Our target was a thioredoxin from an Alphaproteobacteria bacterium, a member of a family of small proteins known for thiol–disulfide exchange.

Here is its sequence: MKVINDGEFAAEIQNSDVPVLVDFFAEWCSPCRQLTPVLEEVSNELGGKLKVVKMNIDDSPETPTNFGVRGIPTLIMFKNGEAVATHTGAMTKSKLTAWLNEQLD

And here is the 94-residue minibinder we started from: DDELEDLLEEMREINEEYEEIVEENEEPDDDFWENWSQFQFVQHHLEKFLKNGDDEELEQLIEIVEDELEEVEDEEFKKILKKLLKVLKKIKKQ

The predicted pose of the binder on its target:
Amino acid sequence: MKVINDGEFAAEIQNSDVPVLVDFFAEWCSPCRQLTPVLEEVSNELGGKLKVVKMNIDDSPETPTNFGVRGIPTLIMFKNGEAVATHTGAMTKSKLTAWLNEQLD
Amino acid sequence: DDELEDLLEEMREINEEYEEIVEENEEPDDDFWENWSQFQFVQHHLEKFLKNGDDEELEQLIEIVEDELEEVEDEEFKKILKKLLKVLKKIKKQ
């Protein structure tokens, strides 16, 4: 999964033909480390239906501030350049799959 | 400051409890994950302050704790935040 910075964010969201899921994380975050392998599995199973990128909040503080990120991990789904859904906290694979399917349908 | 170190140790023990819940194959709800995320956010900034100890880190930590007190519903976490805020404000006035 690609890690993007504050300068890349707008282009990654606006140039995507599919919804974009942004995972806001930090190296010190235990729930973030538990989410990463789950997110990779679900992303692979969805194939080209969803683009997944990660943002390190310590390296790229502007974007998380602009979207009101107060805890991590935080997942925000963007469709057509707009934030349409937010989830804070790690999830099991089944829960993540259900949440994403609700947003993609 | 011995009070802050004691509070940090208490937070580390609670963090271990969060990890044990996940390892037991329980399926925690969204409130659990949100509380843990908020808890680690506060813990991280306390660790930064204790390591660096400057006025800017102190001011940032106070603001974070005040913001979390307005939102937190968990009584145990709220109790820790109140203790932490009291100690931090005392240090600020020194």
């Amino acid at each position: 999964m690609k890690v993007i910075n504050d300068g890349e964010f707008a282009a990654e969201i606006q140039n995507s033909d599919v919804p974009v899921l942004v995972d806001f994380f930090a190296e010190w975050c235990s729930p973030c480390r538990q989410l990463t392998p789950v997110l990779e599995e679900v992303s692979n199973e969805l194939g080209g239906k969803l683009k997944v990128v990660k943002m390190n909040i310590d390296d790229s503080p502007e974007t998380p501030t602009n979207f009101g990120v107060r805890g991590i991990p935080t997942l925000i789904m963007f469709k057509n350049g707009e934030a349409v859904a937010t989830h804070t906290g790690a999830m099991t694979k089944s829960k993540l799959t259900a949440w994403l399917n609700e947003q993609l349908d | 400051d011995d009070e802050l170190e004691d509070l940090l140790e208490e937070m580390r023990e609670i963090n271990e409890e969060y990890e044990e819940i996940v390892e037991e194959n329980e399926e925690p709800d969204d409130d659990f994950w949100e509380n843990w995320s908020q808890f680690q956010f506060v813990q991280h900034h306390l660790e930064k302050f204790l390591k660096n100890g400057d006025d800017e880190e102190l001011e940032q930590l106070i603001e974070i704790v005040e913001d979390e007190l307005e939102e937190v519903e968990d009584e145990e976490f709220k109790k820790i935040l109140k203790k932490l805020l009291k100690v931090l404000k005392k240090i600020k006035k020194q």

The site took in the target's exposed W28, S30 and P31, the neighbouring loop from V69 to P73, and a patch around A90 and K95. The binder lay across it mainly with helix 2, while helix 3 reached the target's R70.

Bear in mind that every structure and binding effect here, however plausible, was computed and never measured. Each variant was made from, and compared with, the best design so far, which I'll call the template.

## Variant 1: positions 34, 37 and 44

Should E34→P, S37→A and H44→S be made, the prediction ran, recognition of the target would deteriorate. No reliable bound arrangement emerged. In the template, S37 had hydrogen-bonded to the backbone of target I72, and H44 to target W28. Proline can also disrupt a helix, so any of the three could have been responsible.

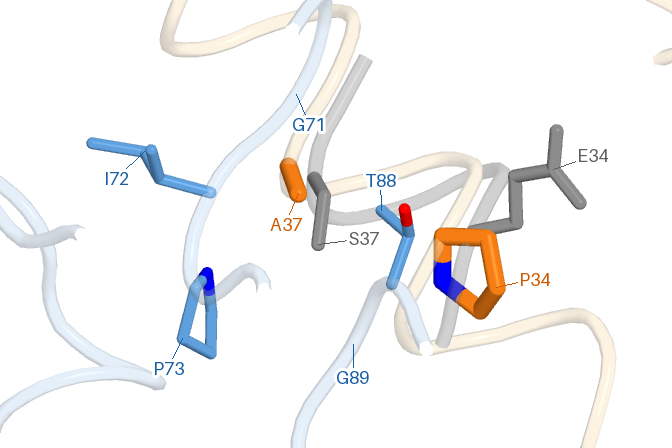
S37→A and E34→P near target I72 and T88, with old side chains gray, new ones orange and target residues blue. These views use one predicted model apiece and draw its polar contacts as dashes; only those that persist from model to model count as bonds in the text.

## Variant 2: positions 30 and 40

Now, when it came to D30→I and Q40→G, predicted binding stayed about where it was, and the template was kept. The binder gave up a salt bridge to target K95 and Q40's hydrogen bonds to target S30. New contacts perhaps compensated: binder E19 settled against target S30, and binder H44 hydrogen-bonded to target D58.

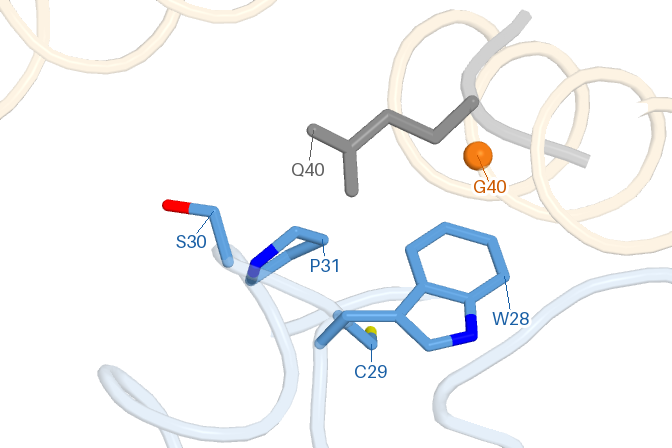
Q40→G beside target W28, C29, S30 and P31.

## Variant 3: position 36

In silico, the W36→F variant's affinity improved, and it became the template. Both rings rested on target S30 and P31, but the smaller one may have let helix 2 seat more comfortably. Binder S37 switched its hydrogen bond from the backbone of target I72 to that of A90, and binder D30 gained hydrogen bonding and packing with target T92.

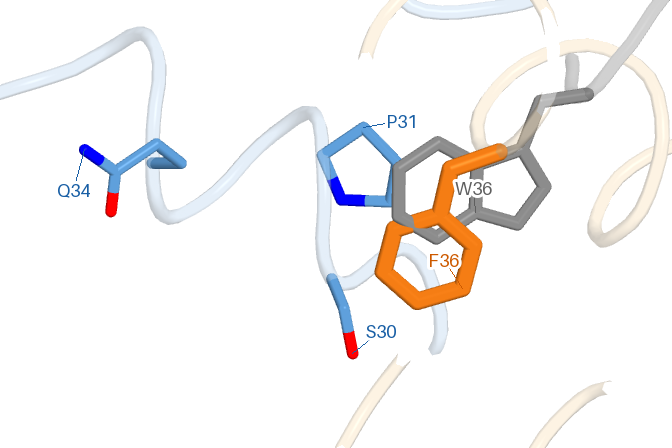
W36→F beside target S30, P31 and Q34.

## Variant 4: position 30

Given D30→I alone, the model expected diminished binding. It could not place the binder with confidence. Isoleucine cannot supply the aspartate's hydrogen bonds to target T92. The starting design had lacked those bonds, which may be why this replacement was tolerated there, although Q40→G had accompanied it.

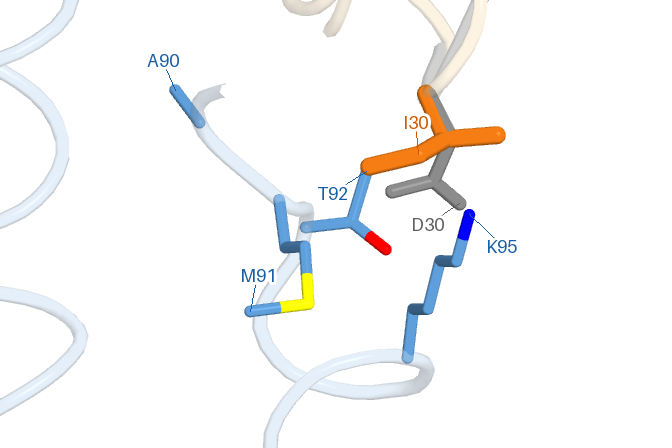
D30→I, laid onto the template's pose, near target T92 and K95.

## Variant 5: positions 36 and 40

In terms of predicted binding, F36→V with Q40→T made the binder far inferior to the template. No convincing complex formed. The ring lying on target S30 and P31 was gone, as was the glutamine that reached the S30 backbone. Both new residues are short and β-branched, so lost reach and a less stable helix were both plausible causes.

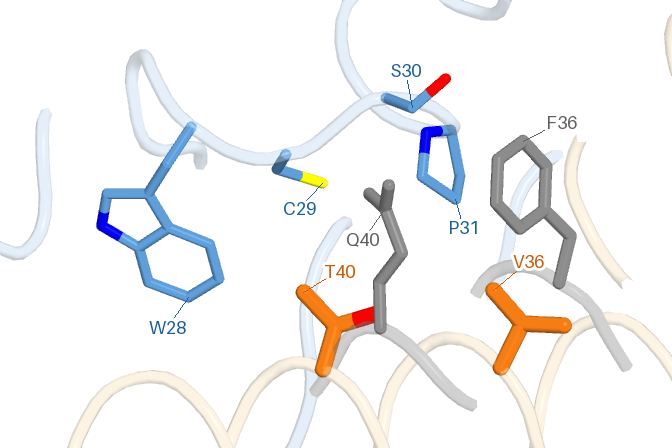
Q40→T and F36→V beside target W28, S30 and P31.

## Variant 6: positions 37 and 40

The variant with S37→E and Q40→E probably bound far worse, according to the calculation, which left its placement uncertain. Binder S37 had been tucked against target P31, bonded to the backbone of A90. Glutamate there might bury a charge, while at binder position 40 it could not donate a hydrogen bond as glutamine can.

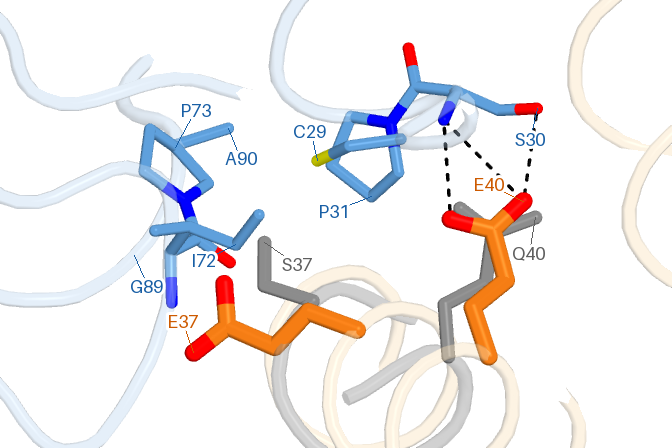
S37→E and Q40→E among target S30, P31, I72 and A90.

## Variant 7: positions 19, 37 and 40

Should E19→L, S37→L and Q40→A be combined, recognition was predicted to deteriorate sharply. The binder found no dependable position. Three side chains that had hydrogen-bonded to the target, E19 and Q40 to its S30 and S37 to its A90, had all become nonpolar, and their effects could not be separated.

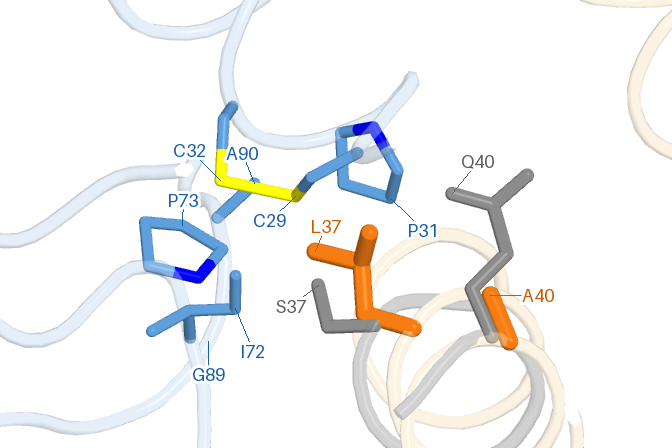
S37→L and Q40→A, laid onto the template's pose, near target P31, I72 and A90.

## Variant 8: positions 41, 63 and 67

When it came to F41→M, E63→N and D67→G, modelled binding got worse. Methionine still covered target R70 to I72, trading W28 for I57, but the salt bridges from binder E63 and D67 to target R70 disappeared. Binder D30 also left target T92 for a salt bridge with K95. Losing the ring, the charges or both could have explained the decline.

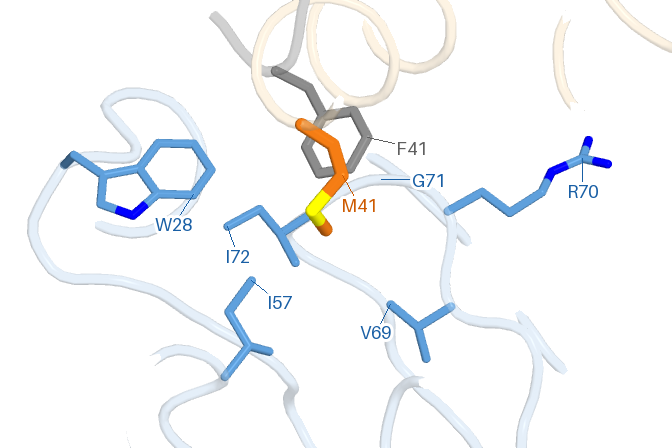
F41→M among target W28, I57 and V69 to I72.

## Variant 9: position 19

In silico, the E19→T variant's affinity declined steeply relative to the template. No trustworthy pose remained. From helix 1, the glutamate had hydrogen-bonded to target S30, and threonine was probably too short to do so, besides being uncharged and less suited to a helix.

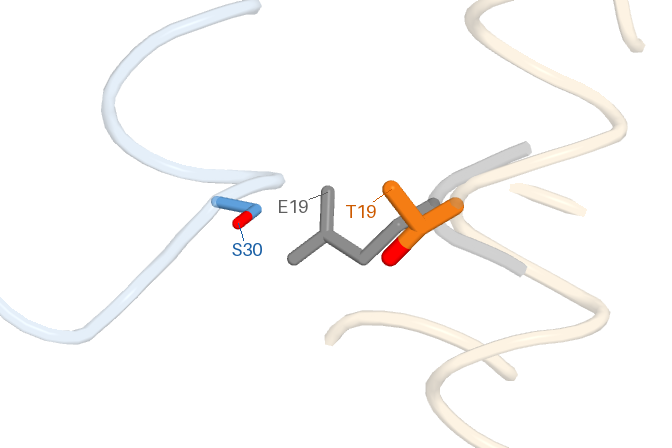
E19→T, laid onto the template's pose, near target S30.

## Variant 10: position 60

Given Q60→Y, the model expected greatly improved binding, and this became the template. The glutamine had made no lasting contact, and the tyrosine only brushed target V69 and R70. A broad ring might help cover that loop's edge, but such light contact did not explain so large a gain.

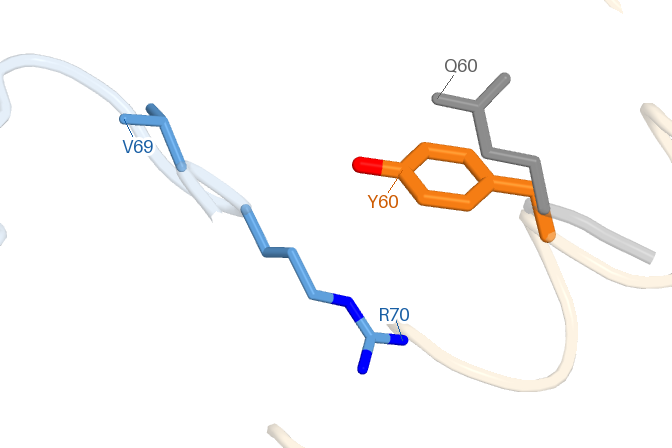
Q60→Y beside target V69 and R70.

## Variant 11: position 38

In terms of computed binding, Q38→D made the binder inferior to the template. Glutamine had grazed target R70 to I72 and T88, whereas aspartate held no steady contact. A shorter, charged side chain may have been a poor match for the rim of this site.

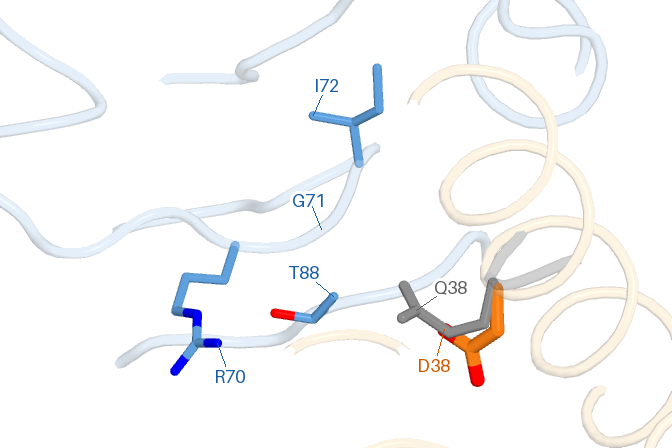
Q38→D near target R70, G71, I72 and T88.

## Variant 12: position 37

The S37→M variant was predicted to bind far worse. It could not be positioned reliably, and this time the serine alone had changed. Methionine lacks the hydroxyl that had bonded to the backbone of target A90, and it was probably too bulky for the space beside target P31.

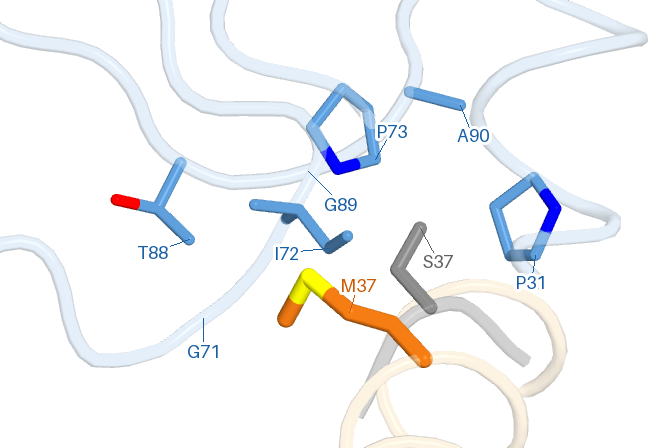
S37→M among target P31, I72, P73 and A90.

## Variant 13: positions 34 and 68

Should E34→K and E68→N be made, recognition was expected to improve, and both were carried forward. Binder residue 34 only skimmed target A90 before and after, and residue 68 had no stable partner, so the contacts offered no explanation. Reducing the negative charge of this very acidic binder may have helped.

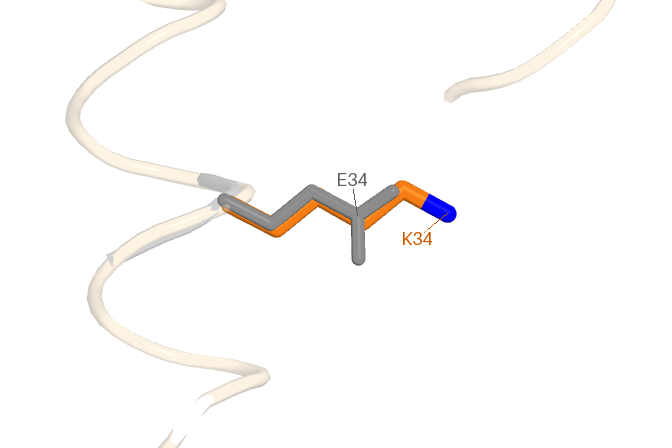
E34→K, with no target residue close enough to be drawn.

## Variant 14: position 36

Now, with F36→H, predicted binding got much worse. Histidine stayed against target P31 but no longer lay on S30. Binder D30 lost target T92, and new contacts with target K95, G89 and I72 did not make up the difference. The surface around that proline seemed to prefer a nonpolar ring.

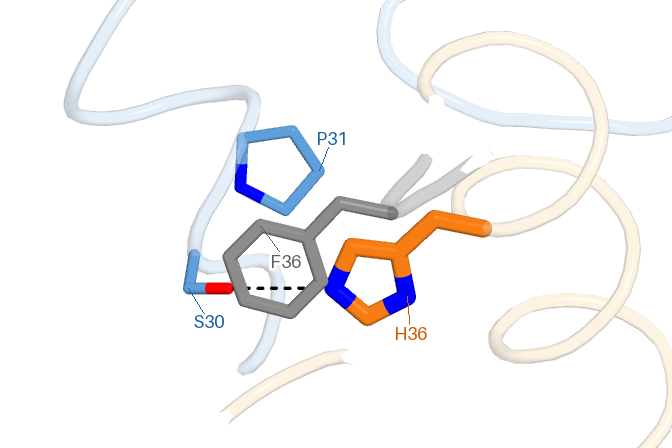
F36→H beside target S30 and P31.

## Variant 15: positions 15, 67 and 71

In silico, affinity improved with N15→D, D67→G and E71→D, giving a new template. Neither new aspartate held the target steadily, and glycine forfeited a salt bridge to target R70. Elsewhere, the binder lost V22's packing on target Q34 and D30's hydrogen bonds to target T92.

In exchange, binder S37 made a backbone-to-backbone hydrogen bond with target I72, W33 met target G89, and D30 paired with target K95. The gain perhaps came from this reseating, though no single replacement could claim it.

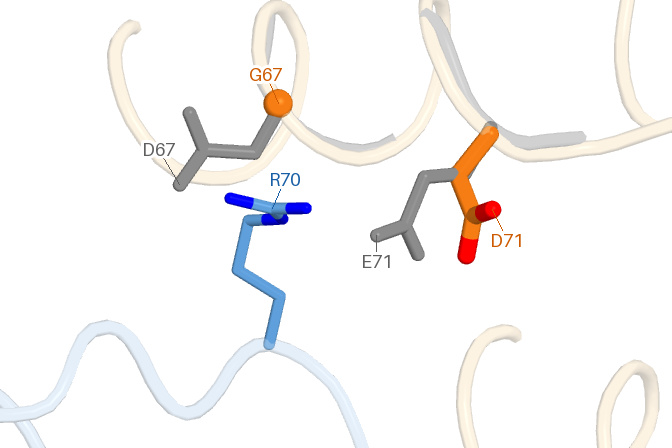
D67→G and E71→D near target R70, with the old binder laid onto the new pose.

## Variant 16: position 44

Given H44→V, the model expected weaker binding. Valine still leaned on target W28 but could not keep histidine's hydrogen bond to target D58, and binder S37 lost its backbone pairing with target I72. A new salt bridge from binder K48 to D58 apparently fell short of replacing them.

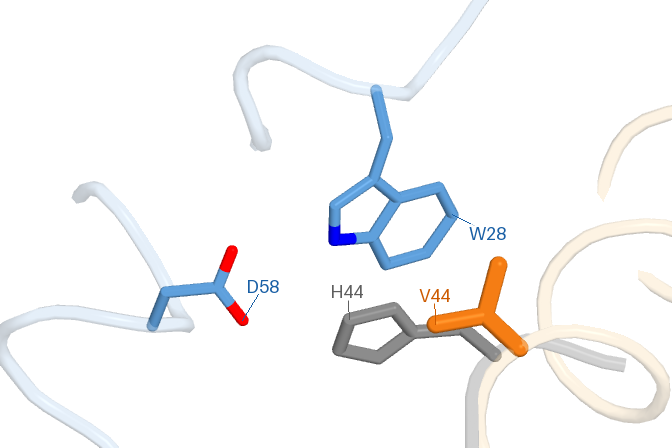
H44→V beside target W28 and D58.

## Variant 17: positions 1 and 42

In terms of predicted binding, D1→S with V42→T made the binder superior to the template, which it replaced. Neither position touched the target consistently, before or after. Yet binder G67 and N68 gained hydrogen bonds to target R70, and binder D71 a salt bridge to it, suggesting an indirect adjustment of helix 3.

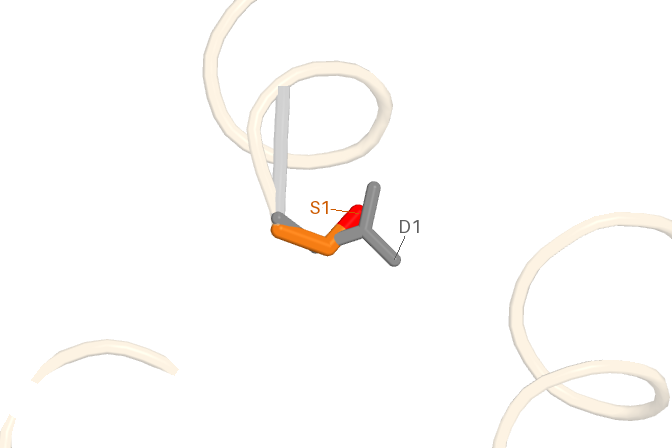
D1→S, with no target residue near enough to be shown.

## Variant 18: positions 64 and 91

The variant with I64→V and I91→A bound about equally in the model, and the template stayed. Either residue at binder position 64 merely grazed target R70, and position 91, in helix 4, had no regular contact. Binder Y60 lost a hydrogen bond to target T65 at little apparent cost.

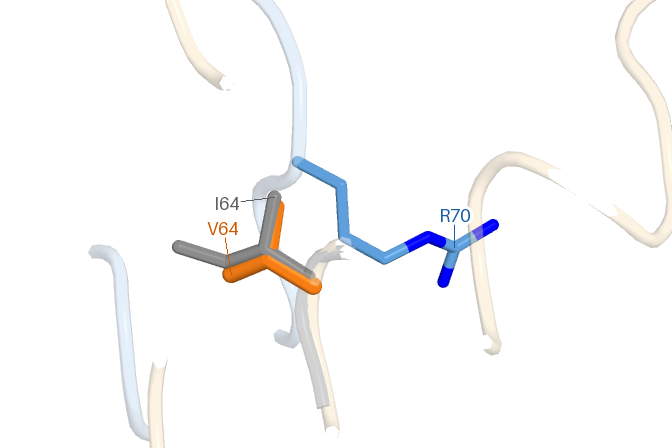
I64→V near target R70.

## Variant 19: position 41

Should F41→Y be made, recognition was predicted to continue essentially unaltered, and the replacement was not kept. Both rings covered target I57 and V69 to I72, so there seemed to be room for the hydroxyl. Binder H44 lost its hydrogen bond to target W28, while binder Y60 moved its own from target T65 to the V69 backbone.

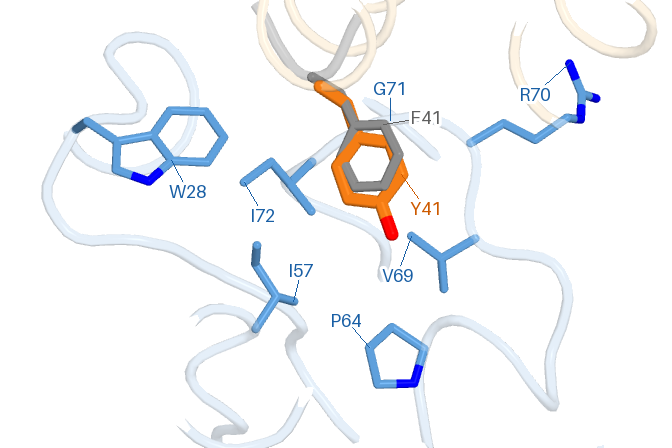
F41→Y among target W28, I57 and V69 to I72.

## What this target wanted

The best design was variant 17, predicted to bind far better than the start. It carried D1→S, N15→D, E34→K, W36→F, V42→T, Q60→Y, D67→G, E68→N and E71→D.

Here is its sequence: SDELEDLLEEMREIDEEYEEIVEENEEPDDDFWKNFSQFQFTQHHLEKFLKNGDDEELEYLIEIVEGNLEDVEDEEFKKILKKLLKVLKKIKKQ

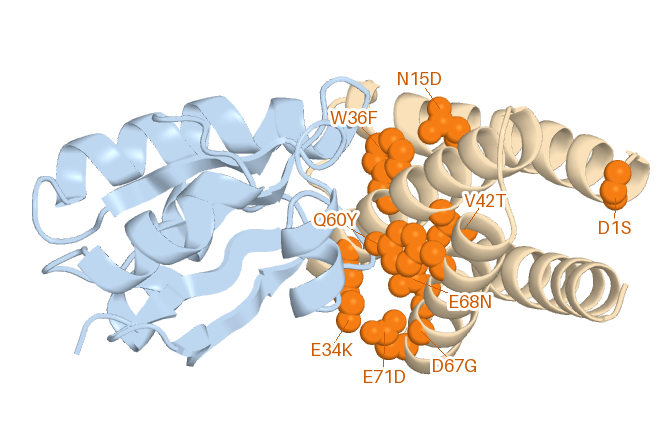
The final complex, with the target pale blue, the binder pale orange and side chains that differ from the start as orange spheres.

So what should you take away? The predictions favored aromatic side chains along the binder's helix 2. Phenylalanine at 36, over target S30 and P31, did better than tryptophan and much better than histidine. Either phenylalanine or tyrosine at 41 covered target I57 and the V69 to I72 loop. Binder W33, never varied, lay on target P31, Q34, G89 and A90.

Among these rings, they favored well-placed polar groups on the binder: a small serine at 37 against the target's backbone, glutamate at 19 reaching target S30, and histidine at 44 linking target W28 and D58. Binder D30 paired with target K95 and binder Q40 bonded to target S30, although the starting design tolerated losing both.

On helix 3, tyrosine at 60 gave a large predicted gain and ended up against target T65. Binder G67, N68 and D71 gathered around target R70, though none was tested alone.

The predictions argued against bulk at binder position 37, a polar ring at 36, threonine at 19, aspartate at 38 and valine at 44. They also favored some sets of replacements that hardly touched the target, so it is worth examining the whole interface after every change.